The target was the thiol reductase thioredoxin from Flavobacteriales.

Target sequence: MFVEANADDLKTKIEEHQKVMVQYGATWCGNCKITKPKFKRFSREHEDILFIYVDAEKYPESRQLANVSNLPTFASFKNGKLVEEAQGNKIETIEQVLNAIASN

Starting nanobody, numbered sequentially along the chain: QVQLVESGGGLVQAGGTLKLSCAASGSSIIDYIMAWYRQAPGKQRELVASILSDGTTNYADSVKGRFTISKDNAENTLYLRMNSLKPEDTAVYYCKAERWRGDRLVPYWGQGTQVTVSS

Predicted complex (target, then binder):
Amino acid sequence: MFVEANADDLKTKIEEHQKVMVQYGATWCGNCKITKPKFKRFSREHEDILFIYVDAEKYPESRQLANVSNLPTFASFKNGKLVEEAQGNKIETIEQVLNAIASN
Amino acid sequence: QVQLVESGGGLVQAGGTLKLSCAASGSSIIDYIMAWYRQAPGKQRELVASILSDGTTNYADSVKGRFTISKDNAENTLYLRMNSLKPEDTAVYYCKAERWRGDRLVPYWGQGTQVTVSS
């Protein structure tokens, strides 16, 4: 369940799905290009979680749902609420944020 | 560095109109993401509207159809036209300029202007 956002509608998505995992990025962001395939790979392992890639430049309402001060930023949401967020380009960063909502 | 000064706030009756201005100095706003935020007493600051460097606009659902964000690159000024004001719009309104420096988003804030909407 991997989606690229095509509208500034992340708030709707986190209300519609119990578990949501987000990568914030941008088309010019080199580290985002490195992390995106890793993020997609995790989506195949977690069918109960919606994975969304959000352009943080184009979608400022979606960006304000987490603390997006650097790219990439990863954020996880459960039951409409932010649970965990982190910035970085390592797979461990994605795992940290994902594991906050993946167990249980 | 860009410096931002808001003006145009005040007291207005419900249903009224205000136009806020944000005068920028120190840098041209042409390459910045410009936005208006607001903060009501006891609440977190929230996005009201934004305008990207390419002119693309976004609005919070609570203000769509009532508020219009615009900028004048030649005057180096950001605007917010607020129509059909409601008491719920009462807040301090802040101007924000931000741009990406590499992967880091660098923000600059104005001092804010008070908008009070009476019933």

All structures and binding changes described here were computed predictions, not measurements.

## Mutant 1: positions 35 and 103

Changing the nanobody's alanine 35 to phenylalanine in CDR1 and aspartate 103 to isoleucine in CDR3 was predicted to be neutral. Ala35 had made no consistent contact, whereas Phe35 rested against target Pro60, as did binder Leu52. Ile103 kept the backbone hydrogen bond and packing with target Leu71 but lost the hydrogen bond to target Asn31. Gains and losses may have cancelled, or each may have mattered little. The starting design remained the current lead.

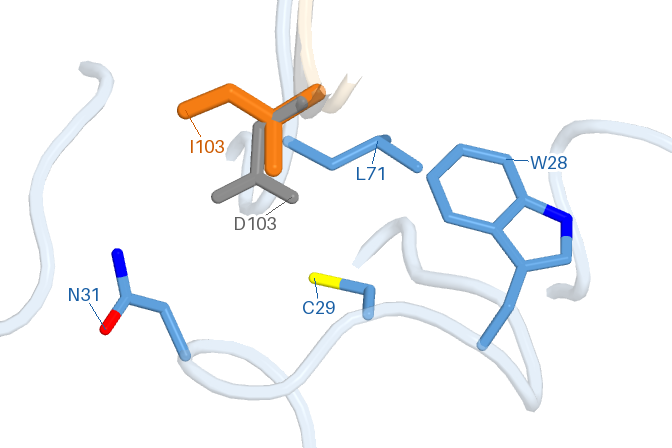
Aspartate 103 to isoleucine, with the old side chain gray, the new one orange, and target Trp28, Cys29, Asn31 and Leu71 blue. The close-ups each come from a single predicted structure, whose polar contacts are dashed; only those that persist from model to model count as bonds in the text.

## Mutant 2: positions 35 and 100

With alanine 35 to phenylalanine and, in CDR3, tryptophan 100 to phenylalanine, predicted affinity was higher. Phe100 retained the tryptophan's contacts with target Trp28, Ala56 and Leu71 and added Glu57. Binder Phe35 and Leu52 again met target Pro60. As in mutant 1, binder Leu105 gained packing against target Ser69, and binder Lys96 no longer lay near the similarly charged target Arg63. The smaller ring at 100 may have fitted its largely hydrophobic site better, although neither substitution was tested alone. Both were carried forward in the current lead.

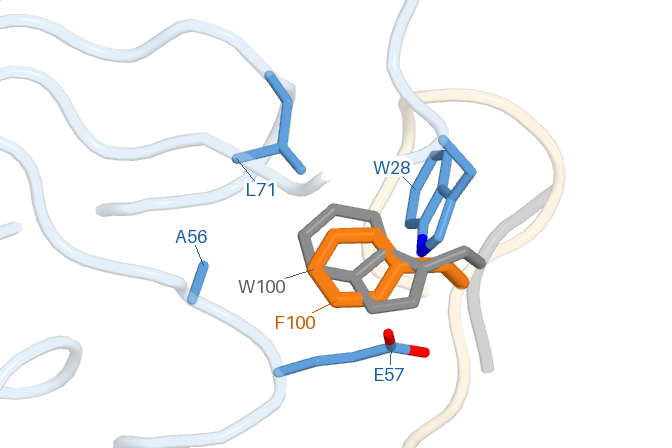
Tryptophan 100 to phenylalanine, beside target Trp28, Ala56, Glu57 and Leu71.

## Mutant 3: position 104

Arginine 104 to proline in CDR3 was predicted to be very harmful. Arg104 had formed a backbone hydrogen bond with target Asn70, and the mutant could not be placed on the target with confidence. Proline lacks an amide hydrogen and restricts the backbone, so it may have disrupted the loop's hydrogen bonding or shape. Arg104 was kept.

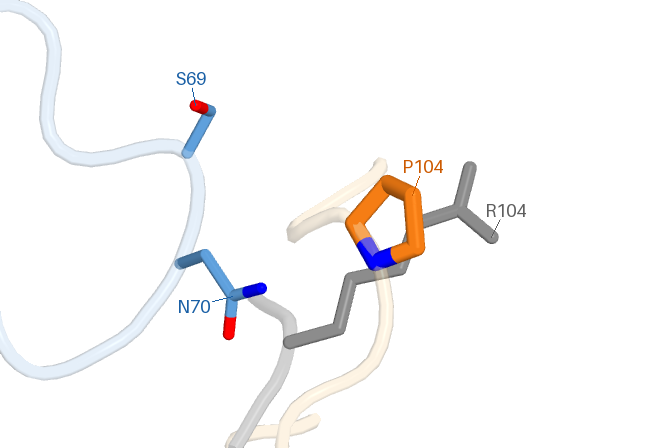
Arginine 104 to proline, near target Ser69 and Asn70.

## Mutant 4: position 100

Predicted binding was sharply reduced by phenylalanine 100 to leucine. The ring had lain against target Trp28, Ala56, Glu57 and Leu71, and without it no reliable complex emerged. Leucine is also hydrophobic, which suggested that this patch needed the broad, flat face of a ring as well. The current lead was unchanged.

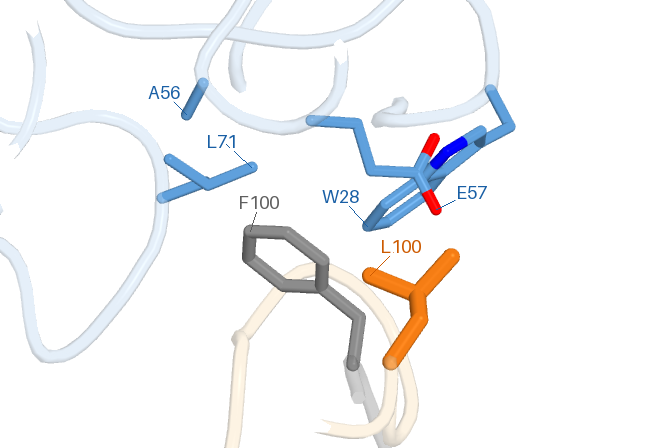
Phenylalanine 100 to leucine, overlaid on the earlier design's pose with target Trp28, Ala56, Glu57 and Leu71.

## Mutant 5: position 105

The mutant carrying leucine 105 to aspartate in CDR3 was predicted to bind far more weakly. Leu105 had packed against target Arg63 and Ser69 and paired its backbone with that of Ser69. Although aspartate can attract arginine, the mutant's position on the target was uncertain. Losing nonpolar packing and partly burying a charge probably outweighed any attraction, and the leucine stayed.

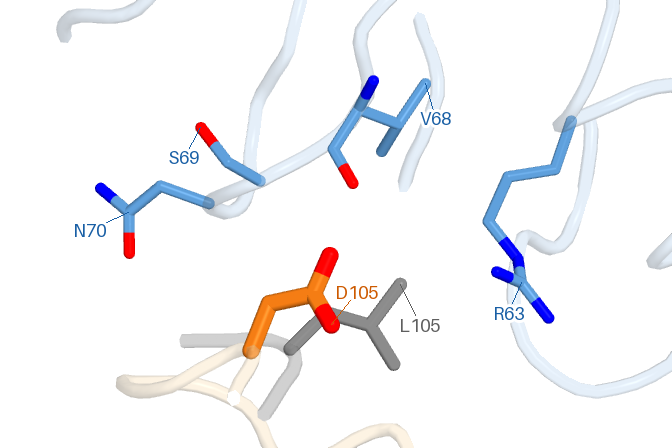
Leucine 105 to aspartate, laid onto the earlier design's pose with target Arg63, Val68, Ser69 and Asn70.

## Mutant 6: positions 98 and 104

Together, glutamate 98 to tyrosine and arginine 104 to leucine, both in CDR3, were predicted to be strongly deleterious. Glu98 had formed a salt bridge with target Arg63, and Arg104 a backbone hydrogen bond with target Asn70. No dependable arrangement was found for the mutant. An uncharged tyrosine could not have kept the salt bridge, but the effects of the two substitutions could not be separated. Neither was retained.

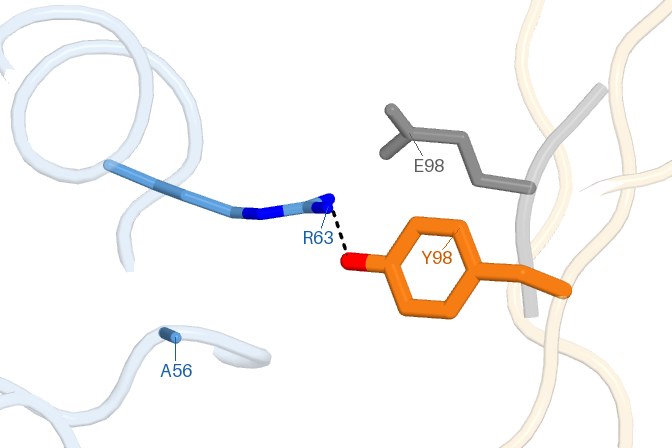
Glutamate 98 to tyrosine, with target Ala56 and Arg63.

## Mutant 7: position 103

Aspartate 103 to asparagine left predicted binding essentially unchanged. Like the earlier isoleucine, Asn103 gave up the hydrogen bond to target Asn31 while preserving the packing and backbone pairing with target Leu71. The negative charge and the bond to Asn31 therefore appeared dispensable. The current lead kept Asp103.

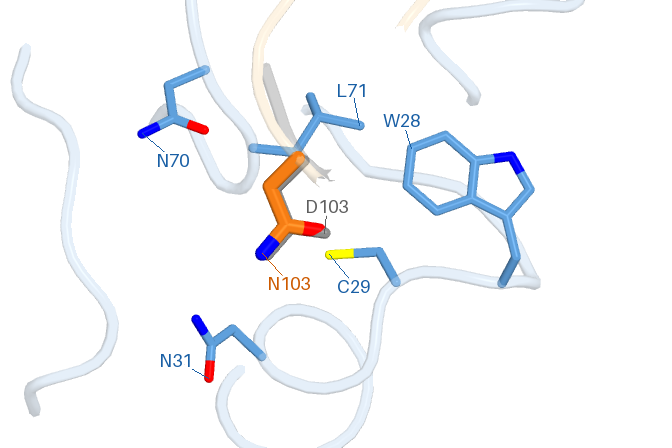
Aspartate 103 to asparagine, among target Trp28, Cys29, Asn31, Asn70 and Leu71.

## Mutant 8: position 105

Predicted affinity was much lower after changing leucine 105 to tyrosine. Where leucine had fitted against target Arg63 and Ser69, tyrosine gave no trustworthy binding geometry. Its long ring may have crowded the site and pushed apart the paired backbones. Taken with the aspartate result, this pointed to a preference for a nonpolar side chain of moderate size. Leu105 was retained.

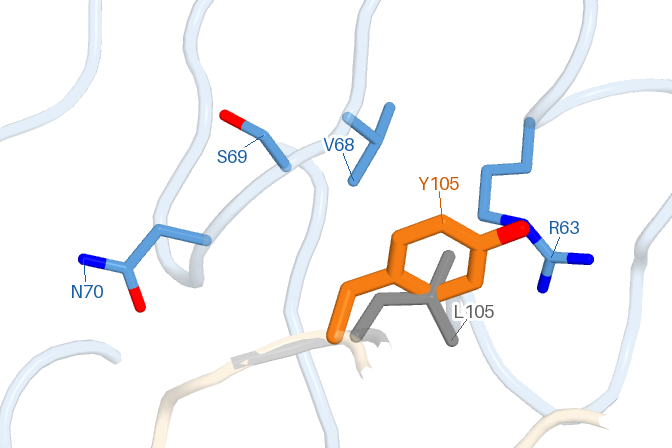
Leucine 105 to tyrosine, alongside target Arg63, Val68, Ser69 and Asn70.

## Mutant 9: position 102

Glycine 102 to isoleucine in CDR3 was predicted to be highly deleterious. Gly102 had only grazed target Trp28, so its contacts did not explain why the mutant lacked a well-defined complex. One possibility was that isoleucine, which branches right next to the backbone, strained this part of the loop. The substitution was dropped.

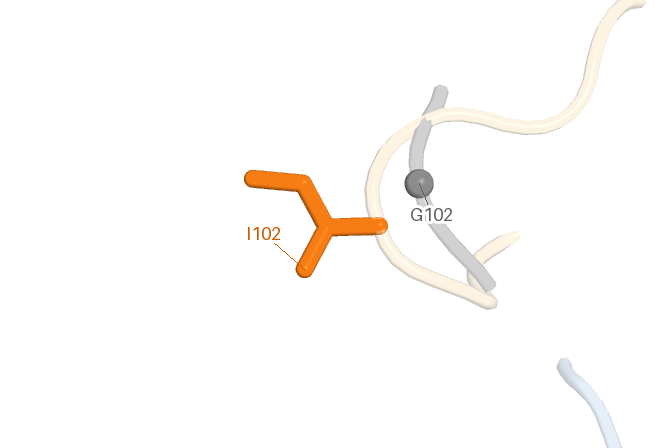
Glycine 102 to isoleucine, with no target residue close enough to be drawn.

## Mutant 10: position 98

Shortening glutamate 98 to aspartate improved predicted binding. The salt bridge with target Arg63 persisted, while binder Lys96 came close to that arginine again, a nominally unfavorable meeting of positive charges. The contacts alone did not account for the gain, though a shorter, less flexible acid may have held the bridge at a lower cost. This mutant became the current lead.

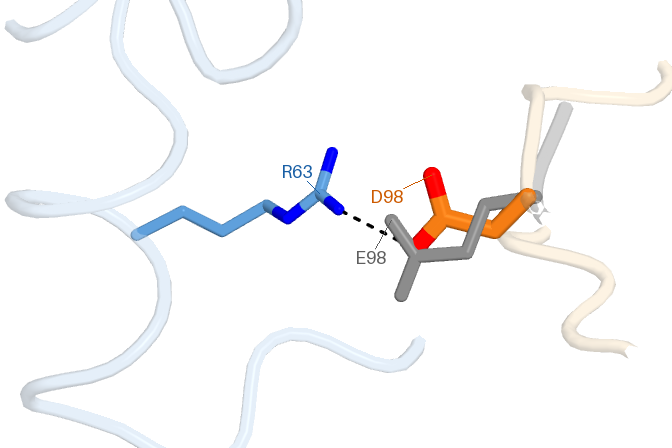
Glutamate 98 to aspartate, next to target Arg63.

## Mutant 11: position 52

In CDR2, leucine 52 to tyrosine was predicted to be severely harmful. Leu52 had nestled against target Lys58 and Pro60, and the mutant could not be positioned reliably. The space there may have been too tight for a rigid aromatic ring. The current lead kept its leucine.

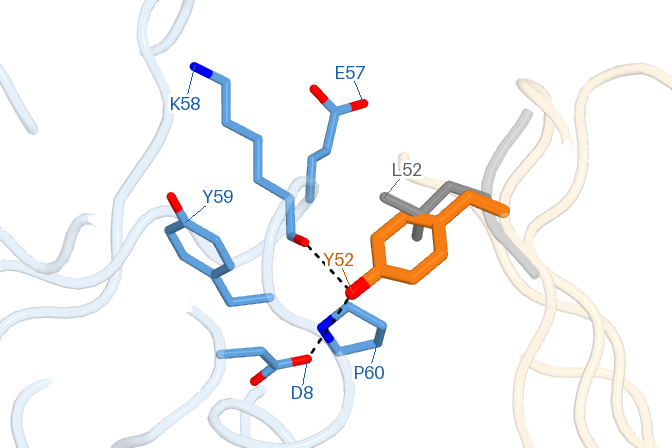
Leucine 52 to tyrosine, with target Asp8, Glu57, Lys58, Tyr59 and Pro60.

## Mutant 12: position 59

Changing the binder's tyrosine 59 to phenylalanine in CDR2 was predicted to be harmless, with no gain. Both rings merely brushed target Glu61, although neighboring binder Asn58 lost its packing against that residue. The hydroxyl seemed to contribute little at this edge of the interface, and the current lead stood.

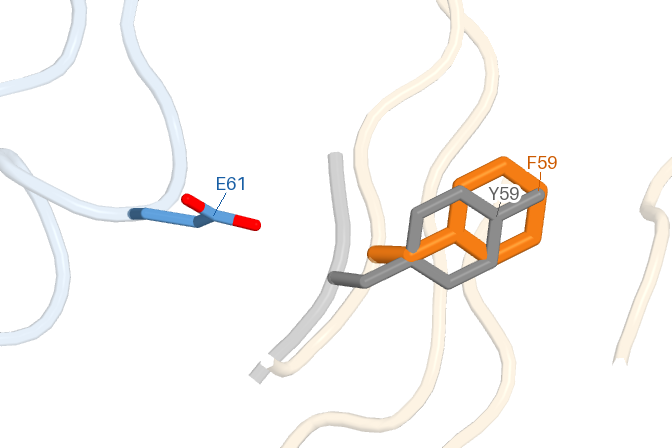
Binder tyrosine 59 to phenylalanine, near target Glu61.

## Mutant 13: positions 100 and 105

A mutant combining phenylalanine 100 to leucine with leucine 105 to isoleucine was predicted to bind much more weakly. It altered both the ring beside target Trp28 and Leu71 and the side chain against target Arg63 and Ser69, and yielded no convincing complex. Leu100 alone had been very damaging in mutant 4 and could have explained the loss, leaving the effect of Ile105 unknown. Both were discarded.

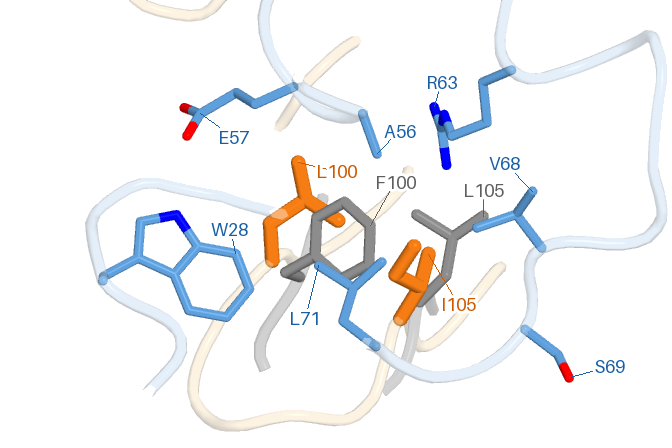
Phenylalanine 100 to leucine and leucine 105 to isoleucine, with target residues including Trp28, Ala56, Arg63, Ser69 and Leu71.

## Mutant 14: position 102

Glycine 102 to tyrosine was predicted to be neutral. Despite its size, Tyr102 made only glancing contact with target Trp28, as glycine had. Binder Phe100 gained packing against target Arg63, while binder Arg104 lost its backbone hydrogen bond to target Asn70. Since a large residue was tolerated, isoleucine's branching seemed a likelier problem than its bulk. Gly102 stayed in the current lead.

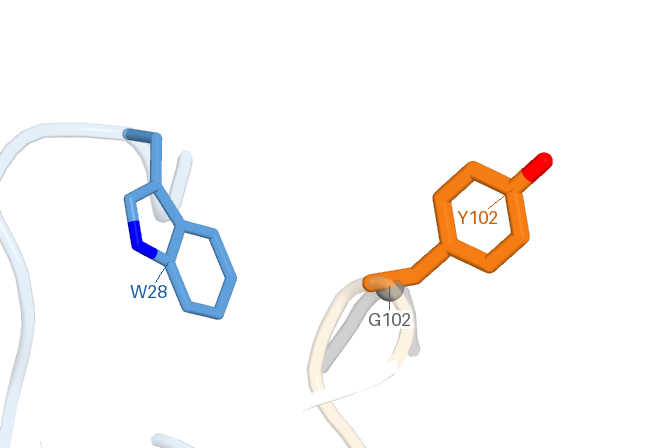
Glycine 102 to tyrosine, beside target Trp28.

## Mutant 15: position 52

With leucine 52 to phenylalanine, predicted affinity was far lower. The leucine's fit against target Lys58 and Pro60 gave way to an uncertain placement of the binder. Because phenylalanine fared like tyrosine, the ring's size or shape was a more plausible cause than the hydroxyl. Leu52 was again kept.

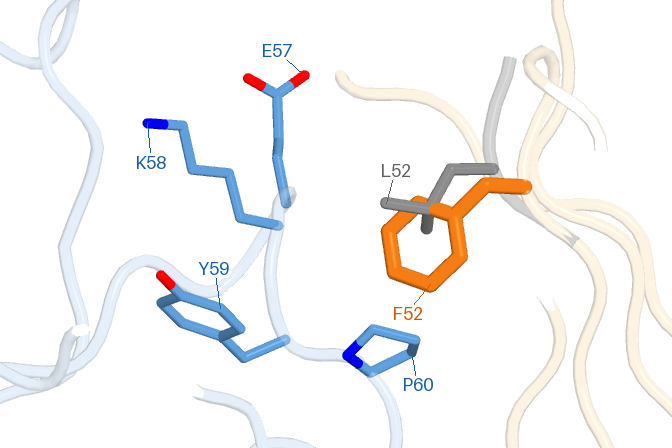
Leucine 52 to phenylalanine, near target Glu57, Lys58, Tyr59 and Pro60.

## Mutant 16: position 100

Phenylalanine 100 to histidine greatly reduced predicted binding. The modelled complex was too uncertain to show new contacts. Histidine is flat and aromatic but smaller and more polar than phenylalanine, so it probably suited target Trp28, Ala56 and Leu71 poorly. With the leucine and tryptophan results, this suggested a need for a large hydrophobic ring. Phe100 remained.

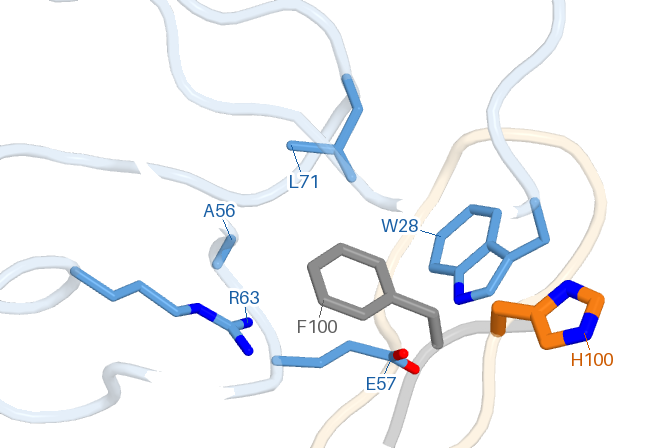
Phenylalanine 100 to histidine, among target Trp28, Ala56, Glu57, Arg63 and Leu71.

## Mutant 17: position 35

Phenylalanine 35 to leucine was predicted to be beneficial. Phe35 had pressed against target Pro60, whereas Leu35 scarcely reached it, so added contact did not explain the gain. The smaller side chain may have eased crowding among nearby binder residues. Leu35 joined Asp98 and Phe100 in the current lead.

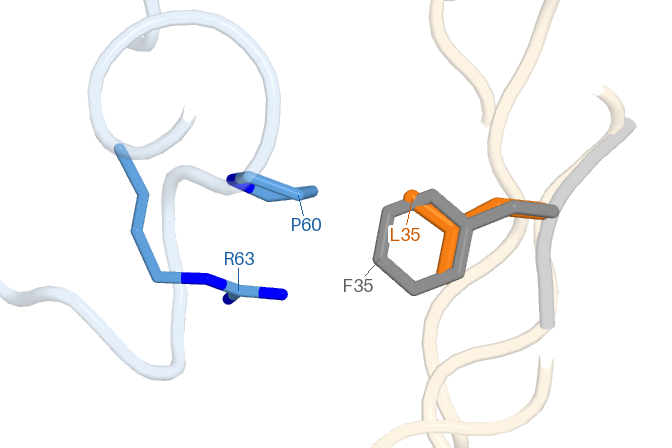
Phenylalanine 35 to leucine, with target Pro60 and Arg63.

## Mutant 18: position 58

After changing asparagine 58 to serine in CDR2, the nanobody was predicted to bind more tightly. Both residues made only marginal contact with target Asp8 and Glu61, but binder Ser50 now settled against target Pro60. The benefit may thus have been indirect, with the shorter side chain letting CDR2 sit closer. This mutant became the current lead.

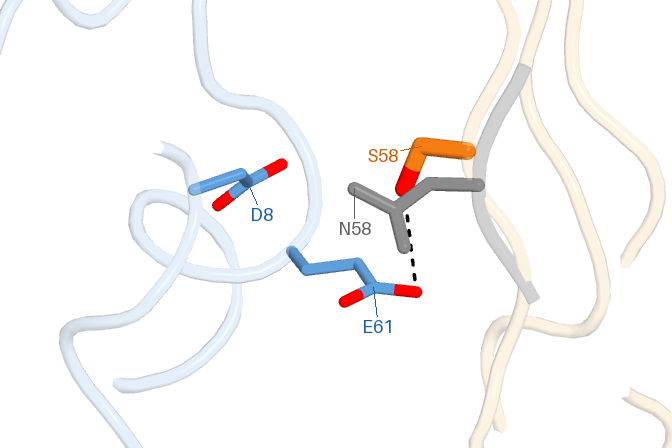
Asparagine 58 to serine, near target Asp8 and Glu61.

## The resulting design

Mutant 18 was the best design overall. Relative to the start, it carried alanine 35 to leucine, asparagine 58 to serine, glutamate 98 to aspartate and tryptophan 100 to phenylalanine. Its predicted binding was greatly improved, although confidence in the modelled interface was moderate.

Final sequence: QVQLVESGGGLVQAGGTLKLSCAASGSSIIDYIMLWYRQAPGKQRELVASILSDGTTSYADSVKGRFTISKDNAENTLYLRMNSLKPEDTAVYYCKADRFRGDRLVPYWGQGTQVTVSS

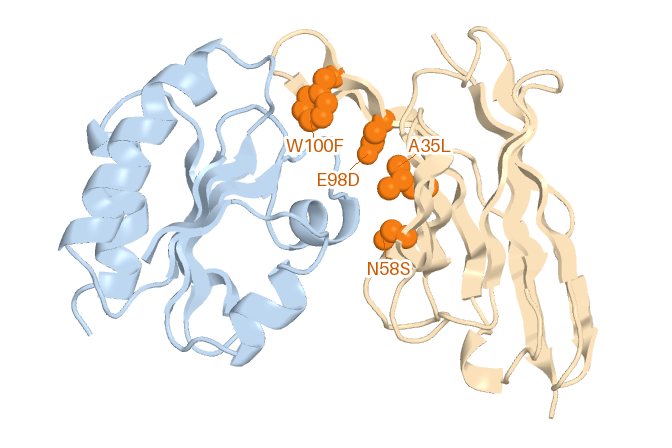
The whole final complex, with the target pale blue, the binder pale orange and the side chains that differ from the start as orange spheres.

## What the target wanted from a binder

The predictions favored an interface anchored by three CDR3 side chains. Position 100 called for a large hydrophobic ring against target Trp28, Ala56 and Leu71, with phenylalanine in the best design. Position 105 favored leucine against target Arg63 and Ser69. Position 98 supplied an acid for target Arg63, with aspartate preferred over glutamate. Backbone hydrogen bonds joined binder residues 103 to 105 with target Ser69 to Leu71, while the side chain at 103 could vary.

A second patch surrounded target Pro60 and Glu61, where binder Leu47, Ser50 and Leu52 packed and binder Ala60 made a backbone hydrogen bond. Of these four, only Leu52 was varied. Modest side chains were favored in this region: leucine at 52, leucine over phenylalanine at 35, and serine over asparagine at 58.

The predictions argued against aromatic rings at binder position 52, leucine or histidine at 100, isoleucine at 102, proline at 104, and aspartate or tyrosine at 105. Every step that raised predicted affinity included a smaller side chain, but the main packing, the salt bridge and the backbone pairing were always preserved.